Target, a thioredoxin-like fold domain-containing protein from a Dehalococcoidia bacterium: MAQRELYLYVVDGCETCQRARARLESCKTIAARGTLVVRSLSEPSTKRPAALVGVPSVMLEGEIIAMGTPDCCAVGALLAAMDRE

Starting antibody Fv: VH: DVQLQESGPSLVKPSQTLSLTCSVTGDSITNFDWSWIRKFPGNRLEYMGYVEDDGYTYYNPSLKSRISITRDTSKNQYYLDLNSVTTEDTATYYCANGELDYWGQGTLVTVSA VL: DIVLTQSPATLSVTPGNSVSLSCRASQSVSYGLHWYQQKSHESPRLLIKYANELESGIPSRFRGRGRGTRFRLSINSVETEDFGMYFCQQSFNDNLTFGGGTKLEIK

This is the structural model for those sequences.
């Protein structure tokens, strides 16, 4: 029963980012396990993680766990896999 | 029970367009993303791309503008068009859902003069 | 492209013995690594998803583990129906790639 913050890193005007954001923001299984925090690199105040190599990227606990447009089921399964170890 | 079945020609001449159909039964194709994968002689698998309900597509960069994947939700079918084929496109072609847990039986397509 | 390298290319085993198959990724794929079995003249069959989740209907003698760049598929007490090809596949990004496969054959 871990509450976790998932970060979705995006840039403004990126179609793939918009699709990834839409998929994940509507995801109730993510909400049940933690929160989704969307960070736009187009905002000057956003700090860029050293591990980030592209957008969109999904990050948990400093690690990029997926890139592109993973859907709700994929992110839920990644979280479950980490819990099982 | 979701089932997928590929159909189309087994022989295509070089420079022609390879056109395949995947027929889906047991569920609506609006419930998944739908993919094409091919297996070359020698057991090498290549992911070709997928299509979503709204027509959004992802294509393997190695296939560039030669590939088109489309859907017809009224027929519960989706399609592969691969343009300008060569003998290197000879493979067994599979349709599958986006998570790759439901696969068709595969259809061998030979490209030969 | 993320390259997945499977080893060994061929593994000979007597039924009843256990085996372990390896898949190495050219860069981290986190837990986004899946295992398939393909028997002659059949389509691929998903065995393990997201490194360690057993697919519904797959016998518990199959076990996946690993994270990042190194993954293993274990089969405890190999049965005659287990012979065939095994492939790993990554879904870390949208450009899905497969490993070259391991052939599991009877010794």
């Amino acid at each position: 029963m871990a509450q976790r913050e998932l970060y979705l890193y995006v840039v403004d005007g990126c179609e793939t980012c918009q699709r990834a954001r839409a998929r994940l923001e509507s995801c109730k299984t993510i909400a049940a396990r933690g929160t989704l925090v969307v960070r736009s690199l187009s905002e000057p105040s956003t700090k860029r993680p050293a591990a980030l190599v592209g957008v969109p990227s999904v990050m948990l606990e400093g690690e990029i766990i997926a890139m592109g447009t993973p859907d709700c089921c994929a992110v839920g399964a990644l979280l479950a896999a980490m819990d099982r170890e | 029970d979701v089932q997928l079945q590929e159909s189309g020609p087994s022989l295509v001449k070089p420079s022609q367009t390879l056109s395949l159909t995947c027929s889906v039964t047991g569920d609506s194709i609006t419930n998944f993303d739908w993919s094409w994968i091919r297996k070359f002689p020698g057991n090498r698998l290549e992911y070709m791309g997928y299509v979503e309900d709204d027509g959004y597509t992802y294509y393997n960069p190695s296939l560039k503008s030669r590939i088109s994947i489309t859907r017809d939700t009224s027929k519960n079918q989706y399609y592969l068009d691969l343009n300008s084929v060569t003998t290197e496109d000879t493979a067994t072609y599979y349709c599958a859902n986006g998570e790759l847990d439901y696969w068709g039986q595969g259809t061998l397509v030979t490209v030969s003069a | 492209d993320i390259v997945l390298t499977q080893s060994p290319a061929t593994l000979s085993v007597t039924p009843g013995n256990s085996v372990s198959l390896s898949c190495r990724a050219s860069q981290s794929v986190s837990y986004g690594l899946h295992w398939y079995q393909q028997k002659s003249h059949e389509s691929p069959r998903l065995l393990i998803k997201y490194a360690n989740e057993l697919e519904s209907g797959i016998p518990s003698r199959f076990r996946g583990r690993g994270r990042g760049t190194r993954f293993r598929l274990s089969i405890n007490s190999v049965e005659t129906e287990d012979f065939g090809m095994y492939f790993c596949q990554q879904s870390f990004n949208d450009n899905l790639t497969f490993g070259g496969g391991t052939k599991l054959e009877i010794k």

The site combines a helical surface (A74, A77, L78, A81, M82, R84), a strand and loop (E63 to T69), and the basic pair R19 and R23. The light chain covers the helical surface and strand, while heavy-chain acids face the arginine pair. Numbering is sequential along each chain.

All structures and binding effects here are computed, not measured. Each candidate is compared with the parent, the best design so far.

## Candidate 1

The variant with light-chain S30->R and Y50->H probably binds far worse. No reliable pose emerges. In the parent, S30 rests against target I65 and Y50 covers target A74, A77 and L78, so added charge and polarity may suit these nonpolar surfaces poorly.

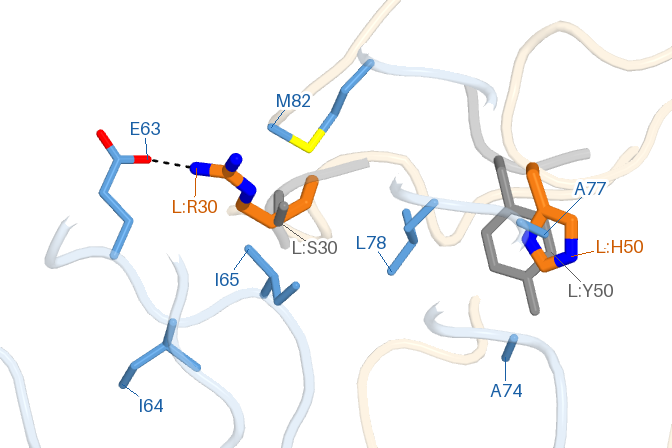
Light-chain S30->R and Y50->H by target I65, A74, A77 and L78, with old side chains gray, new ones orange and target residues blue. The close-ups each come from a single predicted structure, whose polar contacts are dashed; the text goes by what most predictions agree on, which may be fewer bonds.

## Candidate 2

Heavy-chain E52->P and D54->W give a binder predicted to be looser than the parent. E52 forms salt bridges with target R19 and R23, and D54 with R19. Proline only grazes R23 and tryptophan lies against it, which apparently does not repay the lost charge pairing.

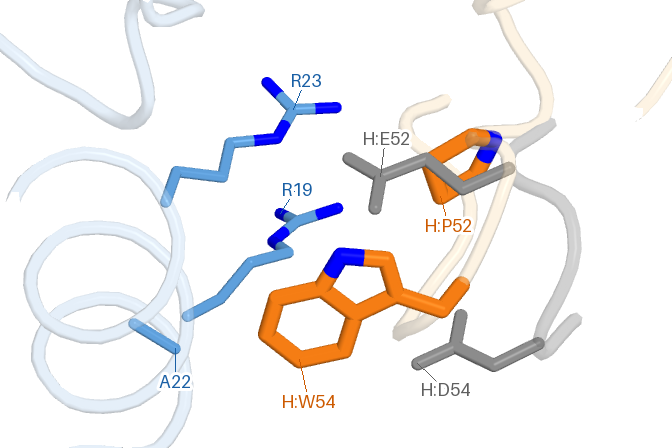
Heavy-chain E52->P and D54->W near target R19 and R23, with the parent laid onto the new pose.

## Candidate 3

For light-chain N52->W and F92->L, the computed outcome is a large loss. The complex cannot be placed with confidence. Tryptophan cannot reproduce N52's hydrogen bonds to target R84 and the A81 backbone, and leucine lacks the broad ring F92 lays along target I64 to M67. Either could be responsible.

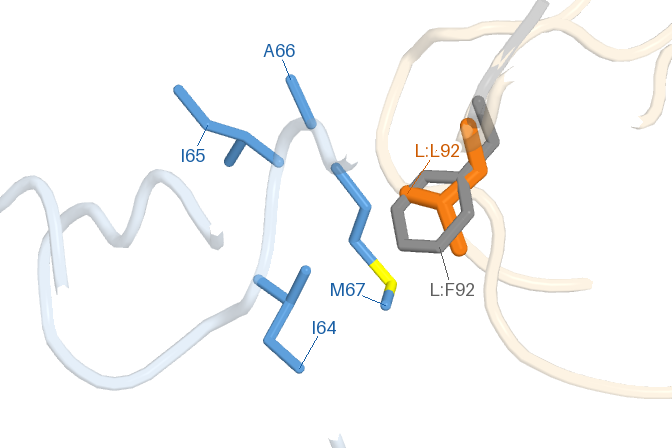
Light-chain F92->L beside target I64, I65, A66 and M67.

## Candidate 4

With heavy-chain E52->D and light-chain E53->T, binding is probably better. The shorter D52 keeps only the salt bridge to target R19. Heavy-chain Y50 gains packing and a hydrogen bond with R19, while heavy-chain D54 loses its bridge there. T53 trades a salt bridge to target R84 for a hydrogen bond.

Improvement despite fewer salt bridges suggests that fit matters more than the number of charge pairs. Both replacements carry forward into the new parent.

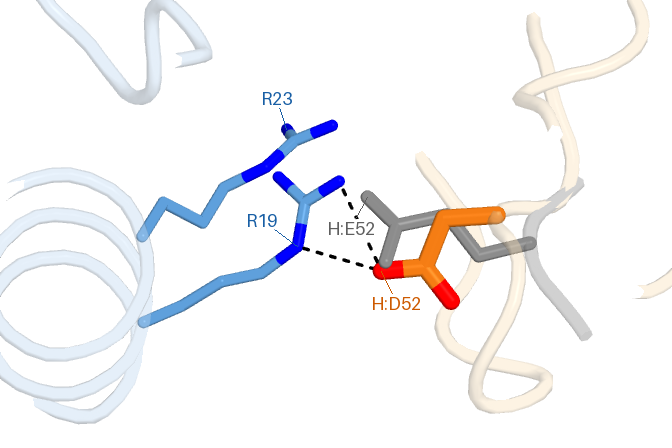
Heavy-chain E52->D beside target R19 and R23.

## Candidate 5

Heavy-chain Y50->Q and light-chain N52->L yield a looser binder in the prediction. Y50 hydrogen-bonds to target R19 and T69, whereas glutamine holds no lasting contact. Leucine merely brushes target A81, giving up N52's hydrogen bonds to that backbone and, in this parent, target E85. Heavy-chain D52 and D54 gain salt bridges, apparently without compensating.

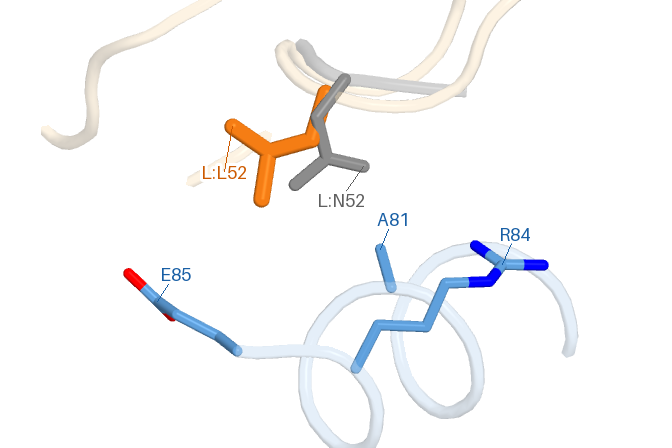
Light-chain N52->L near target A81, R84 and E85.

## Candidate 6

The modelled result of heavy-chain N31->S and light-chain D94->Q is a steep loss. Neither residue at position 31 engages the target steadily. Q94 still meets target G68 but lacks D94's hydrogen bonds to target T69, including the one to its backbone. That makes D94->Q the likelier cause, though it is not tested alone.

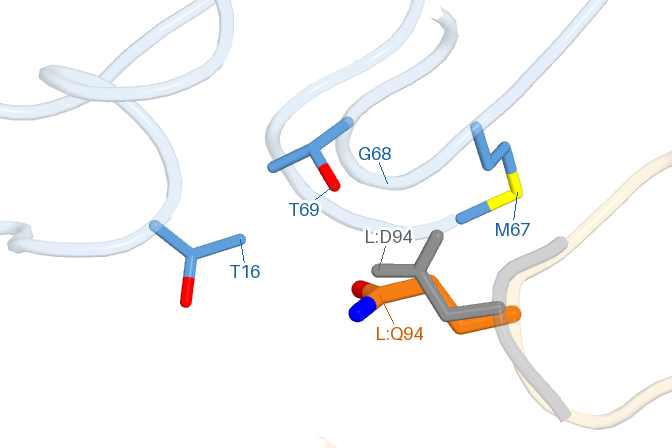
Light-chain D94->Q beside target G68 and T69.

## Candidate 7

The heavy-chain Y50->V, light-chain D94->H variant is expected to bind much worse. Valine loses tyrosine's contacts with target R19 and T69, while histidine keeps the hydrogen bonds to T69. The missing tyrosine is the visible explanation, but losing aspartate's charge or compact shape may also matter.

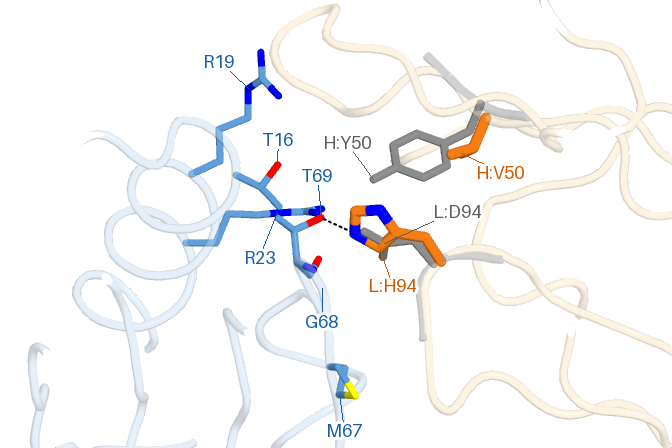
Heavy-chain Y50->V and light-chain D94->H near target R19, G68 and T69.

## Candidate 8

Heavy-chain Y50->E with light-chain N93->Y is predicted to make a far looser binder. Its placement is uncertain. Glutamate might complement target R19, but it removes the ring that lies against that arginine. N93 only skims target M67, and tyrosine may crowd the spot.

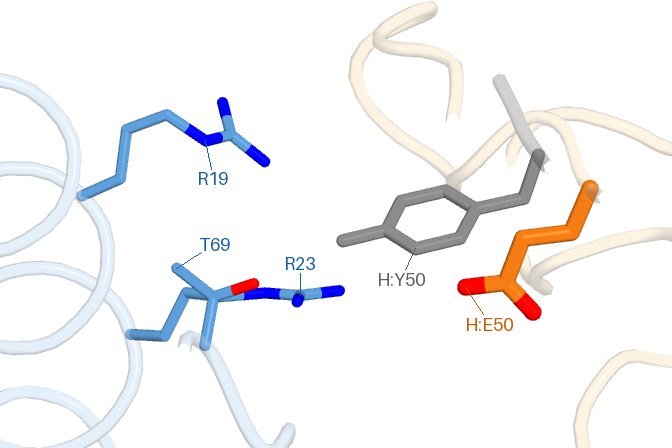
Heavy-chain Y50->E near target R19, R23 and T69.

## Candidate 9

Light-chain Y31->N and F92->V bring a large predicted loss. No dependable pose results. Y31 covers target A81, M82 and E85, and F92 spans target I64 to M67, so shrinking both plausibly removes too much nonpolar contact.

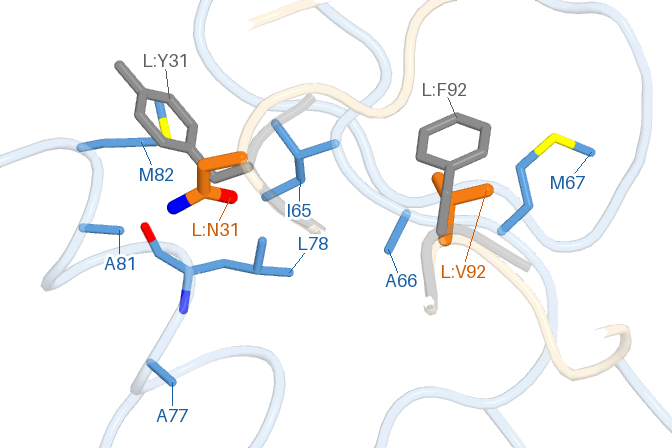
Light-chain Y31->N and F92->V near target I65, M67, A81 and M82, with the variant laid onto the parent's pose.

## Candidate 10

The variant carrying light-chain Y31->T and D94->L probably binds much worse. Its binding mode is unresolved. Threonine may be too short to cover target A81 and M82, and a leucine side chain cannot hydrogen-bond to target T69.

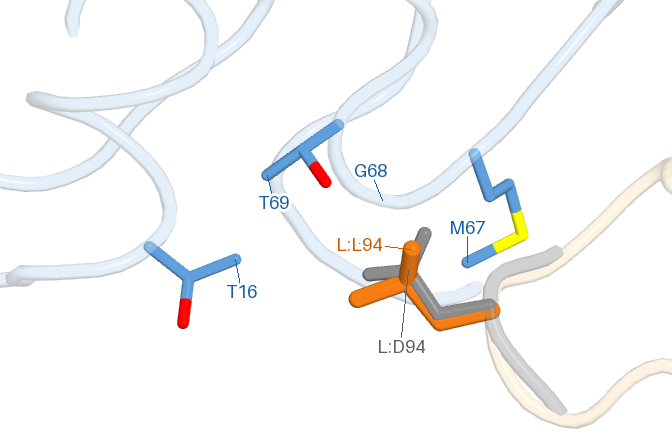
Light-chain D94->L near target G68 and T69, with the variant laid onto the parent's pose.

## Candidate 11

Light-chain Y31->L and Y50->F produce a binder modelled as tighter than the parent. L31 retains target A81 and M82, and F50 retains target A74, A77 and L78. Shedding two hydroxyls plausibly suits this hydrophobic surface.

Nearby, light-chain S30 gains a hydrogen bond to target E63, and light-chain R67 forms a salt bridge with target E85 as light-chain N52 lets go of it. This candidate becomes the parent.

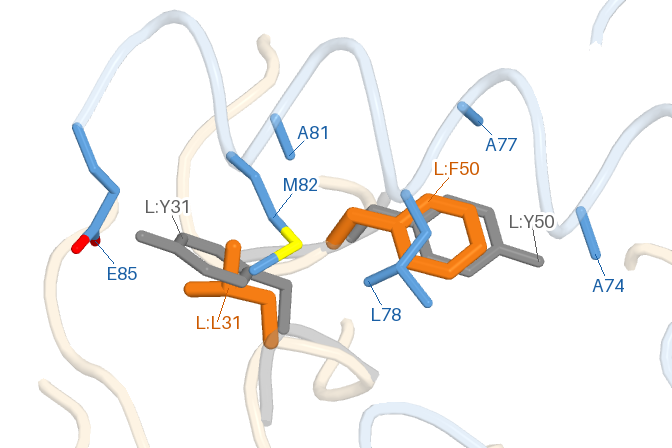
Light-chain Y31->L and Y50->F against target A74, A77, L78, A81 and M82.

## Candidate 12

For light-chain L31->F and F50->I, the prediction is a large loss. Position 31 shifts from target A81 and M82 to L78, and I50 no longer reaches target A74. Light-chain N52 loses target A81, and the bridge from light-chain R67 to target E85 breaks. Both new residues are hydrophobic, so shape appears to count too.

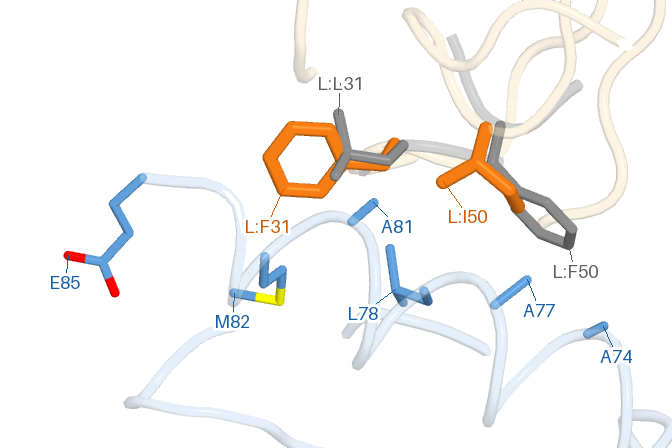
Light-chain L31->F and F50->I near target A74, L78, A81 and M82.

## Candidate 13

With light-chain L31->Y and N52->R, binding is probably far worse. Y31 keeps target M82 but not A81, and hydrogen-bonds to target E85. R52 pairs with E85, which light-chain R67 loses, and gives up the hydrogen bond to the A81 backbone. Earlier parents accommodate Y31, so suspicion leans toward the long arginine.

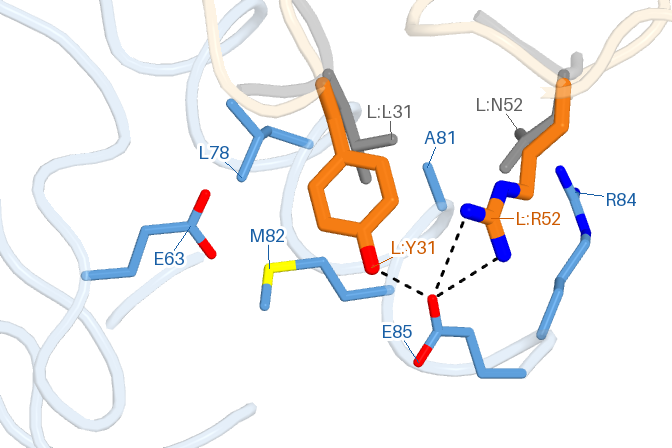
Light-chain L31->Y and N52->R near target A81, M82 and E85.

## Candidate 14

Light-chain F50->R and T53->I make a much looser binder, by prediction. Arginine has only glancing contact with target A74, A77 and L78, and isoleucine loses threonine's hold on target R84. Light-chain L31 and N52 also lose contacts around target A81, suggesting that the whole helical patch loosens.

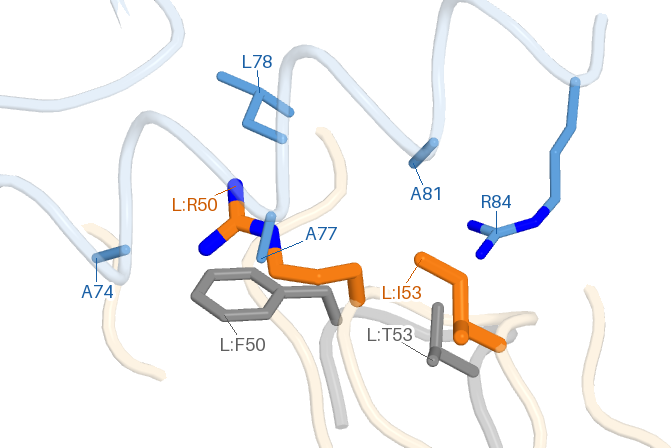
Light-chain F50->R and T53->I near target A74, A77, L78 and R84.

## Candidate 15

The computed outcome for heavy-chain D54->E and light-chain S30->F is a gain. Neither acid at position 54 makes a stable target contact. S30 touches target I65 and hydrogen-bonds to target E63, whereas F30 nestles against E63, I65, L78 and M82, spanning strand and helix. That added burial is the likelier source of the gain, though it is not isolated. Both replacements pass to the new parent.

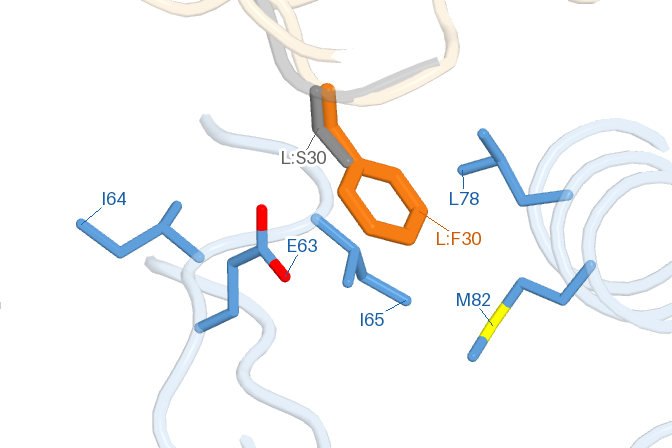
Light-chain S30->F among target E63, I65, L78 and M82.

## Candidate 16

The light-chain F30->K, L31->I variant is expected to bind far worse. No convincing pose is found. Lysine could pair with target E63, but it brings charge to the nonpolar I65, L78 and M82. Isoleucine's earlier branching may also disturb the fit L31 has against target A81 and M82.

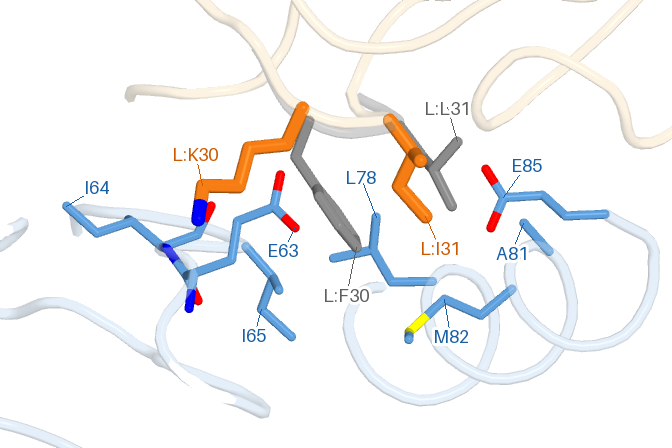
Light-chain F30->K and L31->I near target E63, I65, L78 and M82, with the variant laid onto the parent's pose.

## Final design

The best design overall is candidate 15: VH: DVQLQESGPSLVKPSQTLSLTCSVTGDSITNFDWSWIRKFPGNRLEYMGYVDDEGYTYYNPSLKSRISITRDTSKNQYYLDLNSVTTEDTATYYCANGELDYWGQGTLVTVSA VL: DIVLTQSPATLSVTPGNSVSLSCRASQSVFLGLHWYQQKSHESPRLLIKFANTLESGIPSRFRGRGRGTRFRLSINSVETEDFGMYFCQQSFNDNLTFGGGTKLEIK

It carries heavy-chain E52->D and D54->E and light-chain S30->F, Y31->L, Y50->F and E53->T. It is predicted to bind far better than the starting Fv, with a confidently modelled interface.

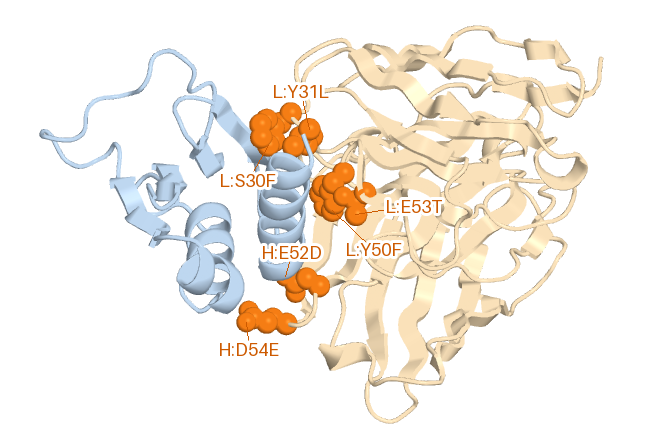
The final complex, with the target pale blue, the binder pale orange and side chains that differ from the start as orange spheres.

## What the target wants

Replacements come in pairs throughout, so single-position preferences are inferences.

The predictions favor a well-fitted hydrophobic light-chain surface: F30 between target I65, L78 and M82, L31 on A81 and M82, F50 over A74, A77 and L78, and F92 along the strand, where its backbone hydrogen-bonds to that of M67.

Around this core they favor compact polar residues, with light-chain N52 at the target A81 backbone, T53 at R84 and D94 at T69. Heavy-chain Y50 also hydrogen-bonds to T69. Charge pairs sit at the edges, where heavy-chain D33, D52 and D53 meet target R19 and R23, and light-chain R67 meets target E63 and E85.

The predictions argue against positive charge at light-chain 30 or 50, small polar residues at light-chain 31, larger or nonpolar side chains at light-chain 52 or 94, and losing the ring at heavy-chain 50 or light-chain 50 or 92.